Designing a helical minibinder against profilin

A binder for this site on profilin had to cover a chemically mixed surface. Leucines and isoleucines from the target's terminal helices lay beside aromatic rings from its strands, with lysine and arginine close by. Burying nonpolar groups is generally favorable, but a polar group that loses its water needs a new partner, and every side chain must fit the space available.

The target sequence was: MNQIQSLLNDCLIKTKHVEHAAIIKLKDETVWASTLGFNLQPQHALLLSSAFFKNLLHVRREGLYFKEKHYKCVRADECSIYLKNEDRGLIAVKTDSYILVATYSEGMYPSVCVEAVEKLVYLRKPA

The starting minibinder, 67 residues long, was: NEEEEEEEDKIFRNIGKLLAVLLIEMSEPGSKEYNMAVEILKIIEENEDATKDEIIELFEKFRKANQ

Backbone model:
């Protein structure tokens, strides 16, 4: 098991409120690590990167079509994008070097998922 | 509430390890950033009792040194 993947499991999946997680490297827009079953492809990484850098206003207004689902935007700014489709959701947070993406599904608490994701970037970006 | 503090400390130790590994992999081997990230990972792995505040302080020092 990849050390980064193992740590994603320990930090996120083990909370029981994160379904899948991945880290996307901003330098080349590739999937650096992904938890089992997320199946992110290069086009998904590019879409998330573009959401932050090129399409932020569009995401706020129209949401985002991602992995065959349309997500409504709960919030979006230069560092975080929160998306929701019924009882499922996607949280993406960006540092200067990577995007951390996590999902939650039915029965998971969105607030716990968000908190877990935000803790991972907190140490990287001081308030 | 010692149980909640210990669980949060454990969570932050895992978060710190993950961030240190990412910093190592993003850095040029032998650079200041690389060497600091390796040291941070070592400190967290060797200090099984590190508190949340100690973890936060390690990364604050890192950020200040690499501004």
């Amino acid at each position: 098991m990849n050390q980064i993947q193992s740590l994603l499991n320990d930090c996120l999946i083990k909370t029981k409120h994160v379904e899948h997680a991945a880290i996307i490297k901003l330098k080349d827009e590739t999937v650096w690590a992904s938890t089992l079953g997320f199946n992110l492809q290069p086009q998904h990484a590019l879409l998330l990167s573009s959401a932050f850098f090129k399409n932020l206003l569009h995401v706020r207004r129209e949401g985002l079509y991602f992995k065959e689902k349309h997500y409504k935007c709960v919030r979006a700014d230069e560092c975080s994008i929160y998306l929701k489709n019924e009882d499922r959701g996607l949280i993406a947070v960006k540092t200067d070097s990577y995007i951390l993406v996590a999902t939650y599904s039915e029965g998971m608490y969105p607030s716990v998922c968000v908190e877990a994701v935000e803790k991972l970037v907190y140490l990287r970006k001081p308030a | 509430n010692e149980e909640e503090e210990e669980e949060e400390d454990k969570i932050f130790r895992n978060i710190g390890k993950l961030l240190a590994v990412l910093l190592i992999e993003m850095s040029e081997p032998g650079s200041k950033e690389y060497n600091m990230a390796v040291e941070i990972l070592k400190i967290i792995e060797e200090n099984e009792d590190a508190t949340k505040d100690e973890i936060i302080e390690l990364f604050e020092k890192f950020r200040k040194a690499n501004q």

All structures here were modeled, so every effect on binding should be read as a prediction rather than a measurement.

In the starting complex, binder helix 1 supplied most of the interface. Its F12, I15 and L19 lay against the target's C-terminal helix around L123, while K17 and V21 faced the N-terminal helix and L18 reached both. Farther along, binder L22, E25 and M26 gathered around target W32. Binder helix 3 met the region of target L123 through I56, F59 and R63. Each mutant was made from, and compared with, the best design at that point, called the baseline.

1. The substitution E45L, in binder helix 2, scored below the baseline. The original glutamate had only grazed target Q3, yet the leucine mutant could not be placed on the target with confidence. So marginal a contact did not explain the result.

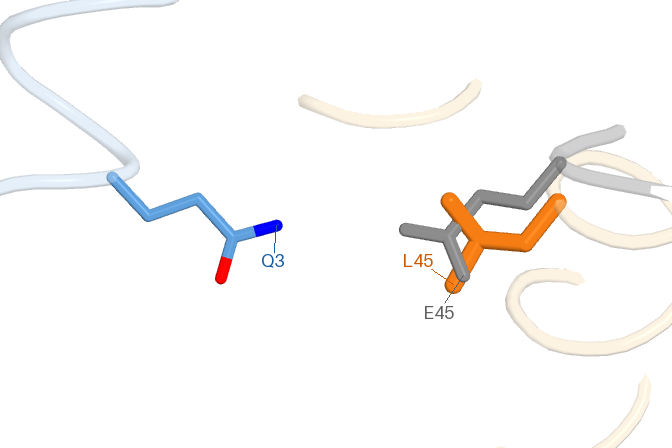
Binder substitution E45L near target Q3, with the old side chain in gray, the new one in orange and target residues in blue. The close-ups each come from a single predicted structure, whose polar contacts are dashed; the text goes by what most predictions agree on, which may be fewer bonds.

2. Combining I15S and L19P in helix 1 gave a poorer predicted binder. Binder I15 had rested against target K119, L120 and L123, and binder L19 against target L123 and R124; the mutant had no reliable bound arrangement. Serine offers little nonpolar surface, and proline interrupts the backbone hydrogen bonding of a helix, so either could have been responsible.

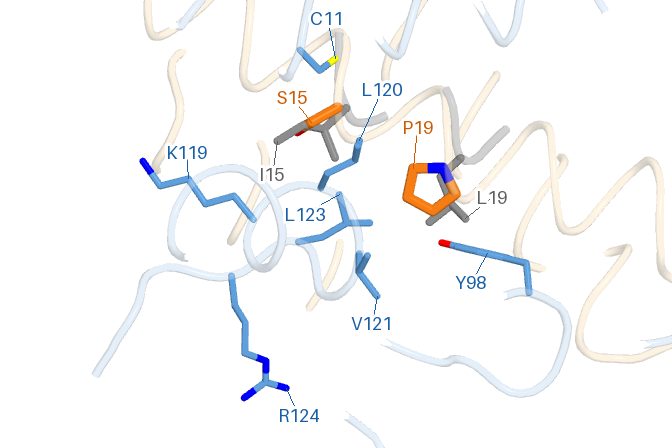
Binder substitutions I15S and L19P beside target K119, L120, L123 and R124.

3. E8D, early in helix 1, was predicted to be neutral. The glutamate had made only glancing contact with target K119, whereas the shorter aspartate formed a salt bridge with it. An ion pair at the edge of an interface may do little more than repay the cost of displacing water. The starting design remained the baseline.

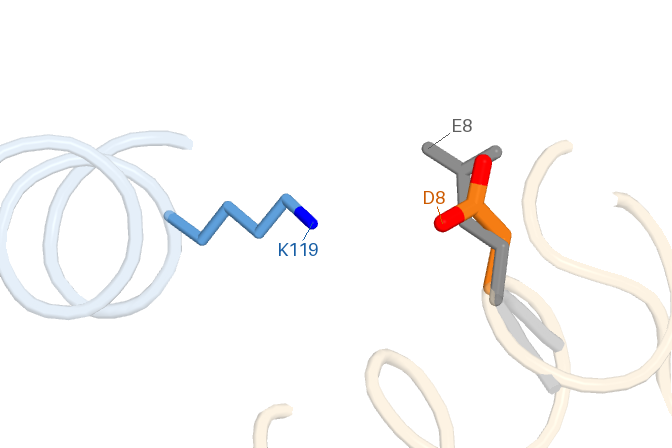
Binder substitution E8D next to target K119.

4. The L22M mutant scored far above the baseline and took its place. Methionine in this helix 1 position touched the same target residues as leucine had: I4, I23, W32 and Y98. Since the partners were unchanged, a plausible explanation was fit, with the flexible, unbranched chain settling more easily among these aliphatic and aromatic groups. Elsewhere, binder E8 gained a salt bridge to target K119, and binder M26 lost contact with target Y98.

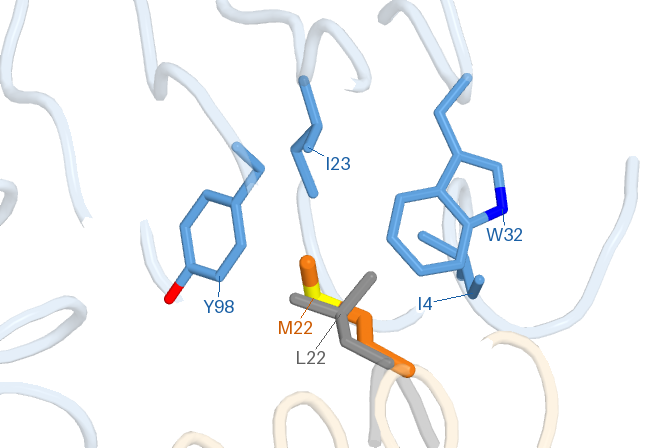
Binder substitution L22M among target I4, I23, W32 and Y98.

5. For L19Q, the predicted effect was positive. In the baseline, this helix 1 leucine had leaned on target L123. Glutamine kept that contact, reached target R124, and formed hydrogen bonds to target Y98 and the backbone of target L120. Its amide apparently satisfied polar groups for which a hydrocarbon side chain offered no partner. L19Q was carried forward with L22M.

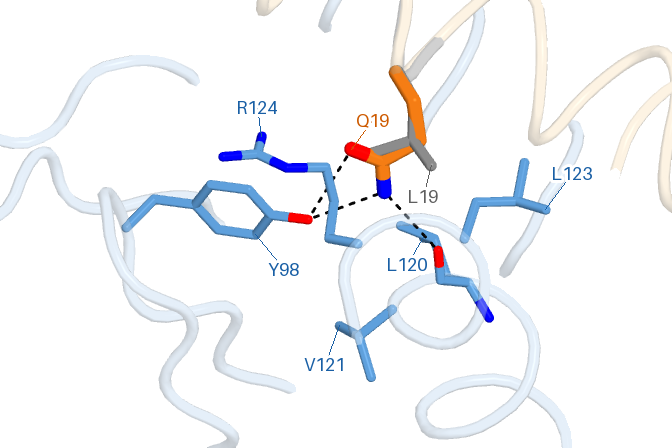
Binder substitution L19Q with target Y98, L120, L123 and R124.

6. Together, I15F and G16W in helix 1 were predicted to be strongly deleterious. Phenylalanine retained target K119 and L120 but exchanged L123 for C11. Tryptophan lay against target L123, R124 and P126, where glycine had scarcely reached L123. The binder shifted, making some new contacts but losing others, including the hydrogen bond from its Q19 to target Y98. The added bulk probably displaced the helix, although the two substitutions could not be judged separately.

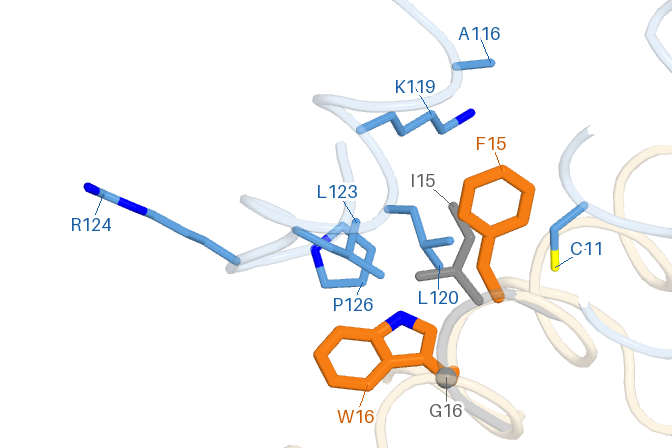
Binder substitutions I15F and G16W near target C11, K119, L120, L123, R124 and P126.

7. The mutant carrying E8H and I15R scored below the baseline. Histidine gave up the salt bridge to target K119 and found no lasting partner. Arginine kept the contacts of binder I15 and added target C11, but it brought a positive charge near target K119 and onto a leucine-rich patch. Either the lost attraction or the new charge may have been costly.

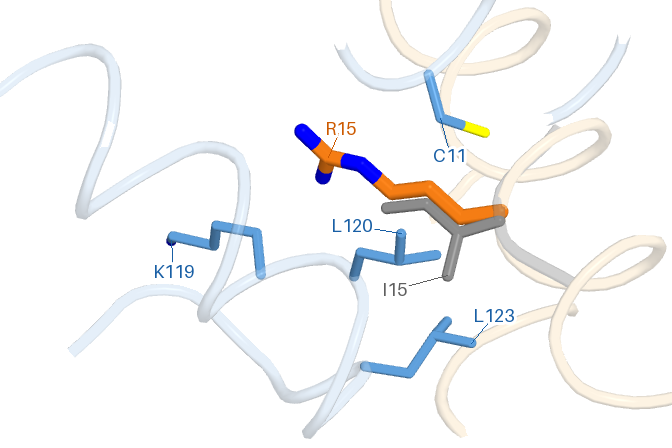
Binder substitution I15R beside target C11, K119, L120 and L123.

8. M22F produced a much poorer predicted binder. Phenylalanine met target I4, I23, W32 and Y98, just as methionine had. However, binder E25 lost its hydrogen bond to target W32, and binder R63 lost its bond to the backbone of target L123, despite some new packing elsewhere. The rigid ring may have fitted this pocket only by disturbing the surrounding interface.

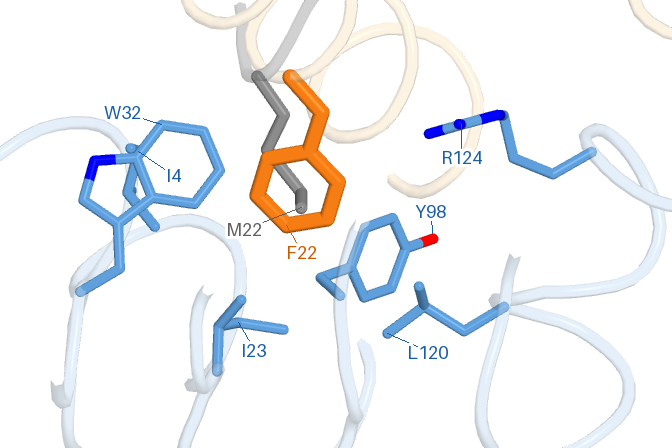
Binder substitution M22F among target I4, I23, W32 and Y98.

9. When V21T was paired with M22W, the predicted effect was strongly negative. Binder V21 had contacted target Q3 and I4, next to the pocket occupied by binder M22, and modeling gave no dependable complex for the mutant. An oversized ring at position 22 would be consistent with M22F, but the more polar threonine could also have contributed.

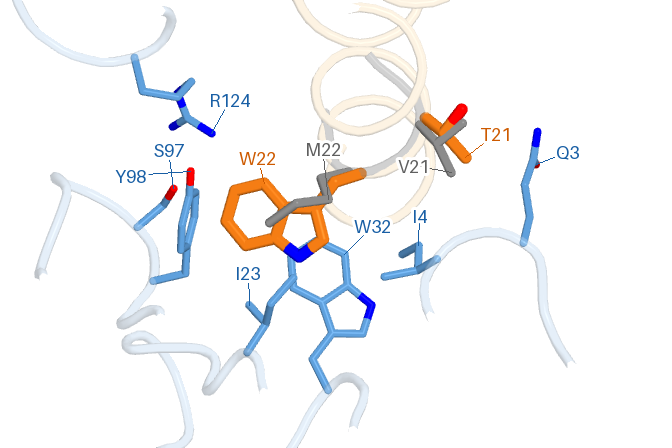
Binder substitutions V21T and M22W, overlaid on the baseline pose, with target Q3, I4, I23, W32 and Y98.

10. E25D scored about level with the baseline and was not kept. The shorter acid in helix 1 lost contact with target I4, but it still lay against target W32 and accepted a hydrogen bond from it. Either carboxylate therefore seemed able to serve the indole NH.

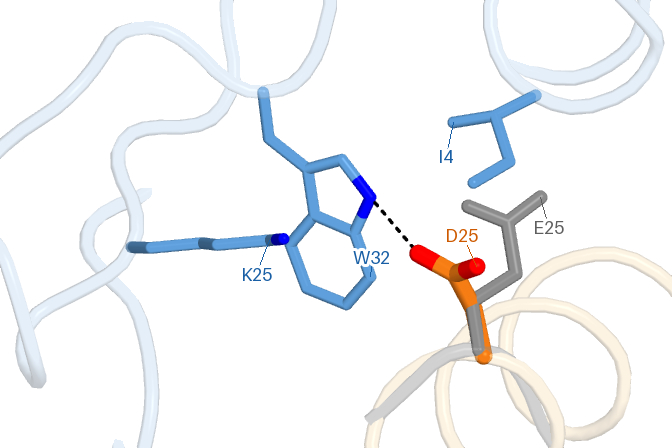
Binder substitution E25D near target I4, K25 and W32.

11. L18Y was predicted to be highly deleterious. From the middle of the binding face of helix 1, leucine had spanned target I4, L7, L8 and L120. With tyrosine, the position of the binder became uncertain. This aliphatic patch between the target's helices probably had neither room for the ring nor a partner for its hydroxyl.

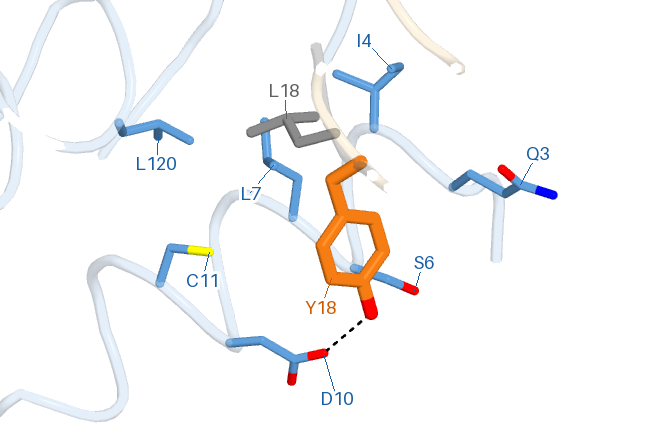
Binder substitution L18Y with target I4, L7, C11 and L120.

12. In helix 3, F59E gave a poorer predicted binder. Glutamate still touched target L123, but it replaced a broad nonpolar face with a charged group, likely a weaker match for leucine. Helix 1 contacts also rearranged, and the losses included those of binder L18 with target I4 and binder Q19 with target Y98.

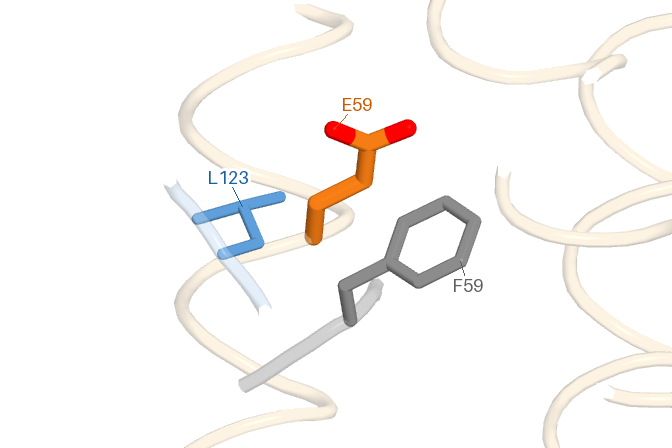
Binder substitution F59E against target L123.

13. The predicted effect of Q19M was negative. Methionine lay against target L120, L123 and R124, but the hydrogen bonds to target Y98 and the L120 backbone disappeared. Because methionine and glutamine are similar in size, this comparison suggested that the amide itself mattered, in agreement with glutamine's earlier advantage over leucine.

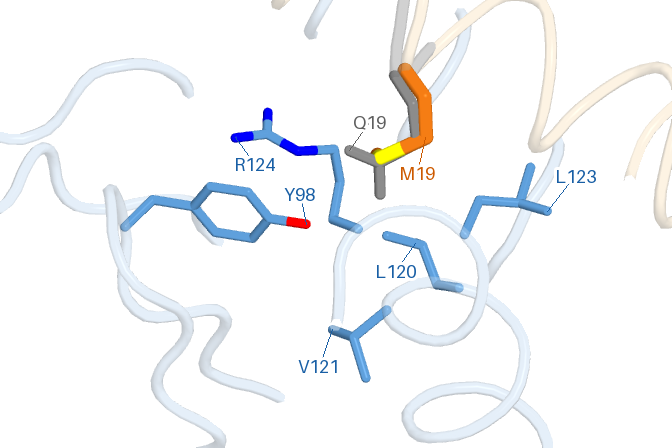
Binder substitution Q19M with target Y98, L120, L123 and R124.

14. The F59R mutant scored below the baseline. Arginine maintained contact with target L123, but as with F59E, binder E8, L18 and Q19 lost their respective interactions with target K119, I4 and Y98. With both charges disfavored, the likely requirement was a nonpolar side chain, which may also have helped hold helix 3 against helix 1.

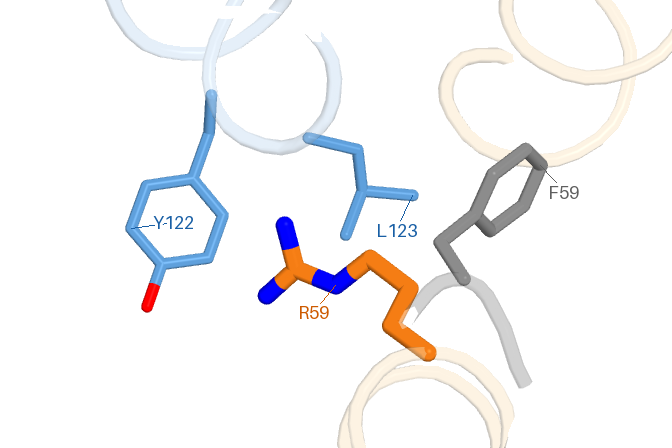
Binder substitution F59R beside target Y122 and L123.

15. L23E had essentially no predicted effect, and the baseline was unchanged. This helix 1 leucine had only brushed target R124, whereas glutamate formed a salt bridge with it. Meanwhile, binder Q19 lost its packing against that arginine, and binder I55 lost contact with target L123. The gain and the losses may have canceled.

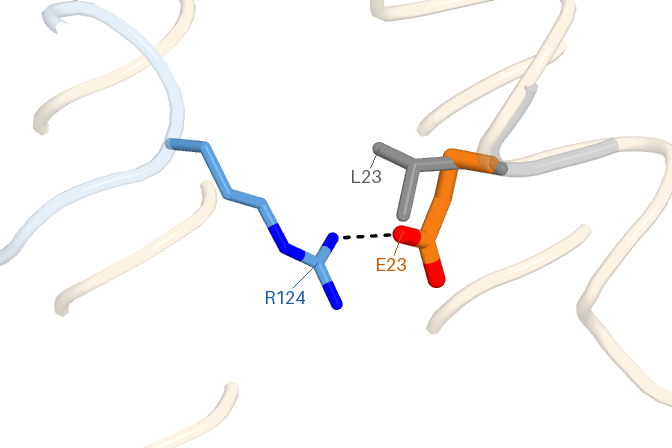
Binder substitution L23E next to target R124.

16. With L18P, the design scored far below the baseline. Leucine had covered target I4, L7, L8 and L120, and no trustworthy placement emerged for the mutant. Proline presumably both reduced this coverage and distorted helix 1. Taken with L18Y, the result pointed to a need for an aliphatic, helix-compatible residue here.

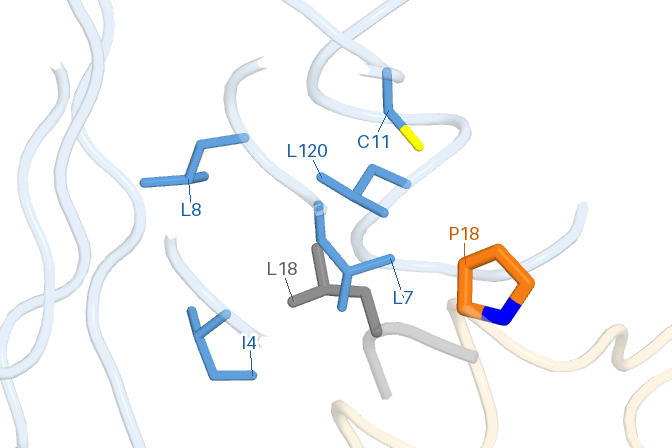
Binder substitution L18P among target I4, L7, L8, C11 and L120.

17. The combination of N14K and M26E in helix 1 was predicted to be beneficial, and both entered the baseline. Lysine, like asparagine before it, only skimmed target L7, D10 and C11. Methionine had rested on target W32 and S97; glutamate stayed against W32, hydrogen-bonded to S97 and formed a salt bridge with target R124. That arginine also gained a hydrogen bond with binder Q19 and packing from binder L23, while binder R63 reached target P126. These contacts made M26E the likelier contributor, but neither substitution was tested alone.

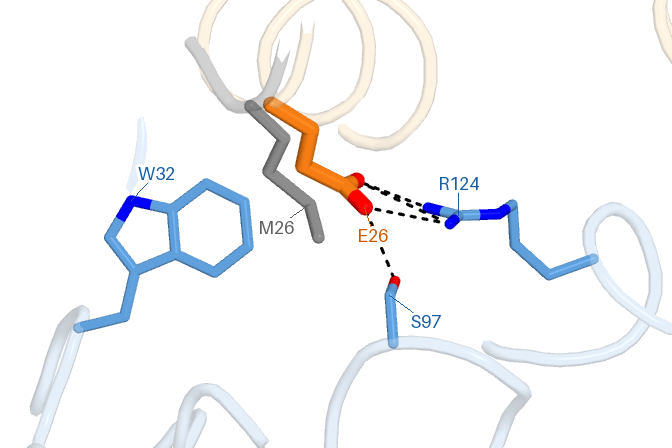
Binder substitution M26E with target W32, S97 and R124.

18. Q19V yielded a far poorer predicted binder. Glutamine had hydrogen-bonded to target Y98, R124 and the L120 backbone while lying against L123 and R124. Valine retained only the packing against R124, and binder I56 also lost contact with target L123. Short, nonpolar and branched at the beta carbon, valine could not replace the amide and probably suited the helix less well.

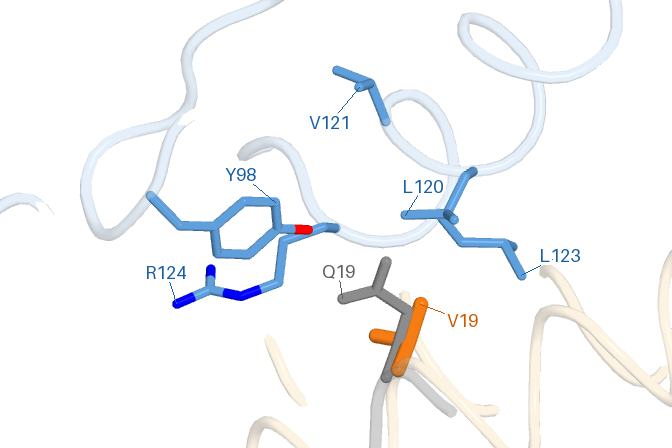
Binder substitution Q19V with target Y98, L120, L123 and R124.

The best design overall was mutant 17, which carried N14K, L19Q, L22M and M26E. It scored far above the starting design, and its interface was modeled with confidence.

Its sequence was: NEEEEEEEDKIFRKIGKLQAVMLIEESEPGSKEYNMAVEILKIIEENEDATKDEIIELFEKFRKANQ

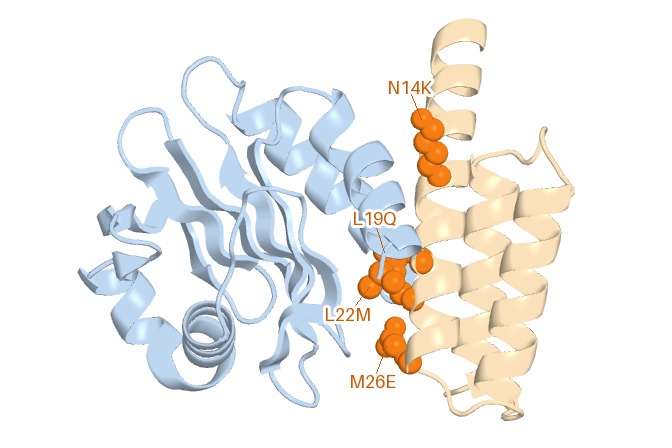
The whole final complex, with the target in pale blue, the binder in pale orange and the side chains that differ from the start as orange spheres.

Against this target, the predictions favored a helix with closely fitted, nonaromatic side chains at the center of its binding face. Leucine at binder position 18 spanned the target's helices, and flexible methionine at 22 suited the pocket of target I4, I23, W32 and Y98. Binder I15 and V21 flanked this core, although they were changed only alongside other residues. From helix 3, binder I55, I56 and F59 covered target L123, with phenylalanine preferred at 59 over either charge.

The favored polar residues had specific partners. Glutamine at binder position 19 linked target Y98, R124 and the L120 backbone, and either acid at 25 served target W32. Glutamate at binder position 26, favored in combination with lysine at 14, engaged target S97 and R124. A new salt bridge was not sufficient in itself, as binder positions 8 and 23 showed. The predictions argued against proline in the binding helix, aromatic rings at 18 or 22, combined bulk at 15 and 16, charge at 59, leucine at 45, and nonpolar replacements for the glutamine at 19.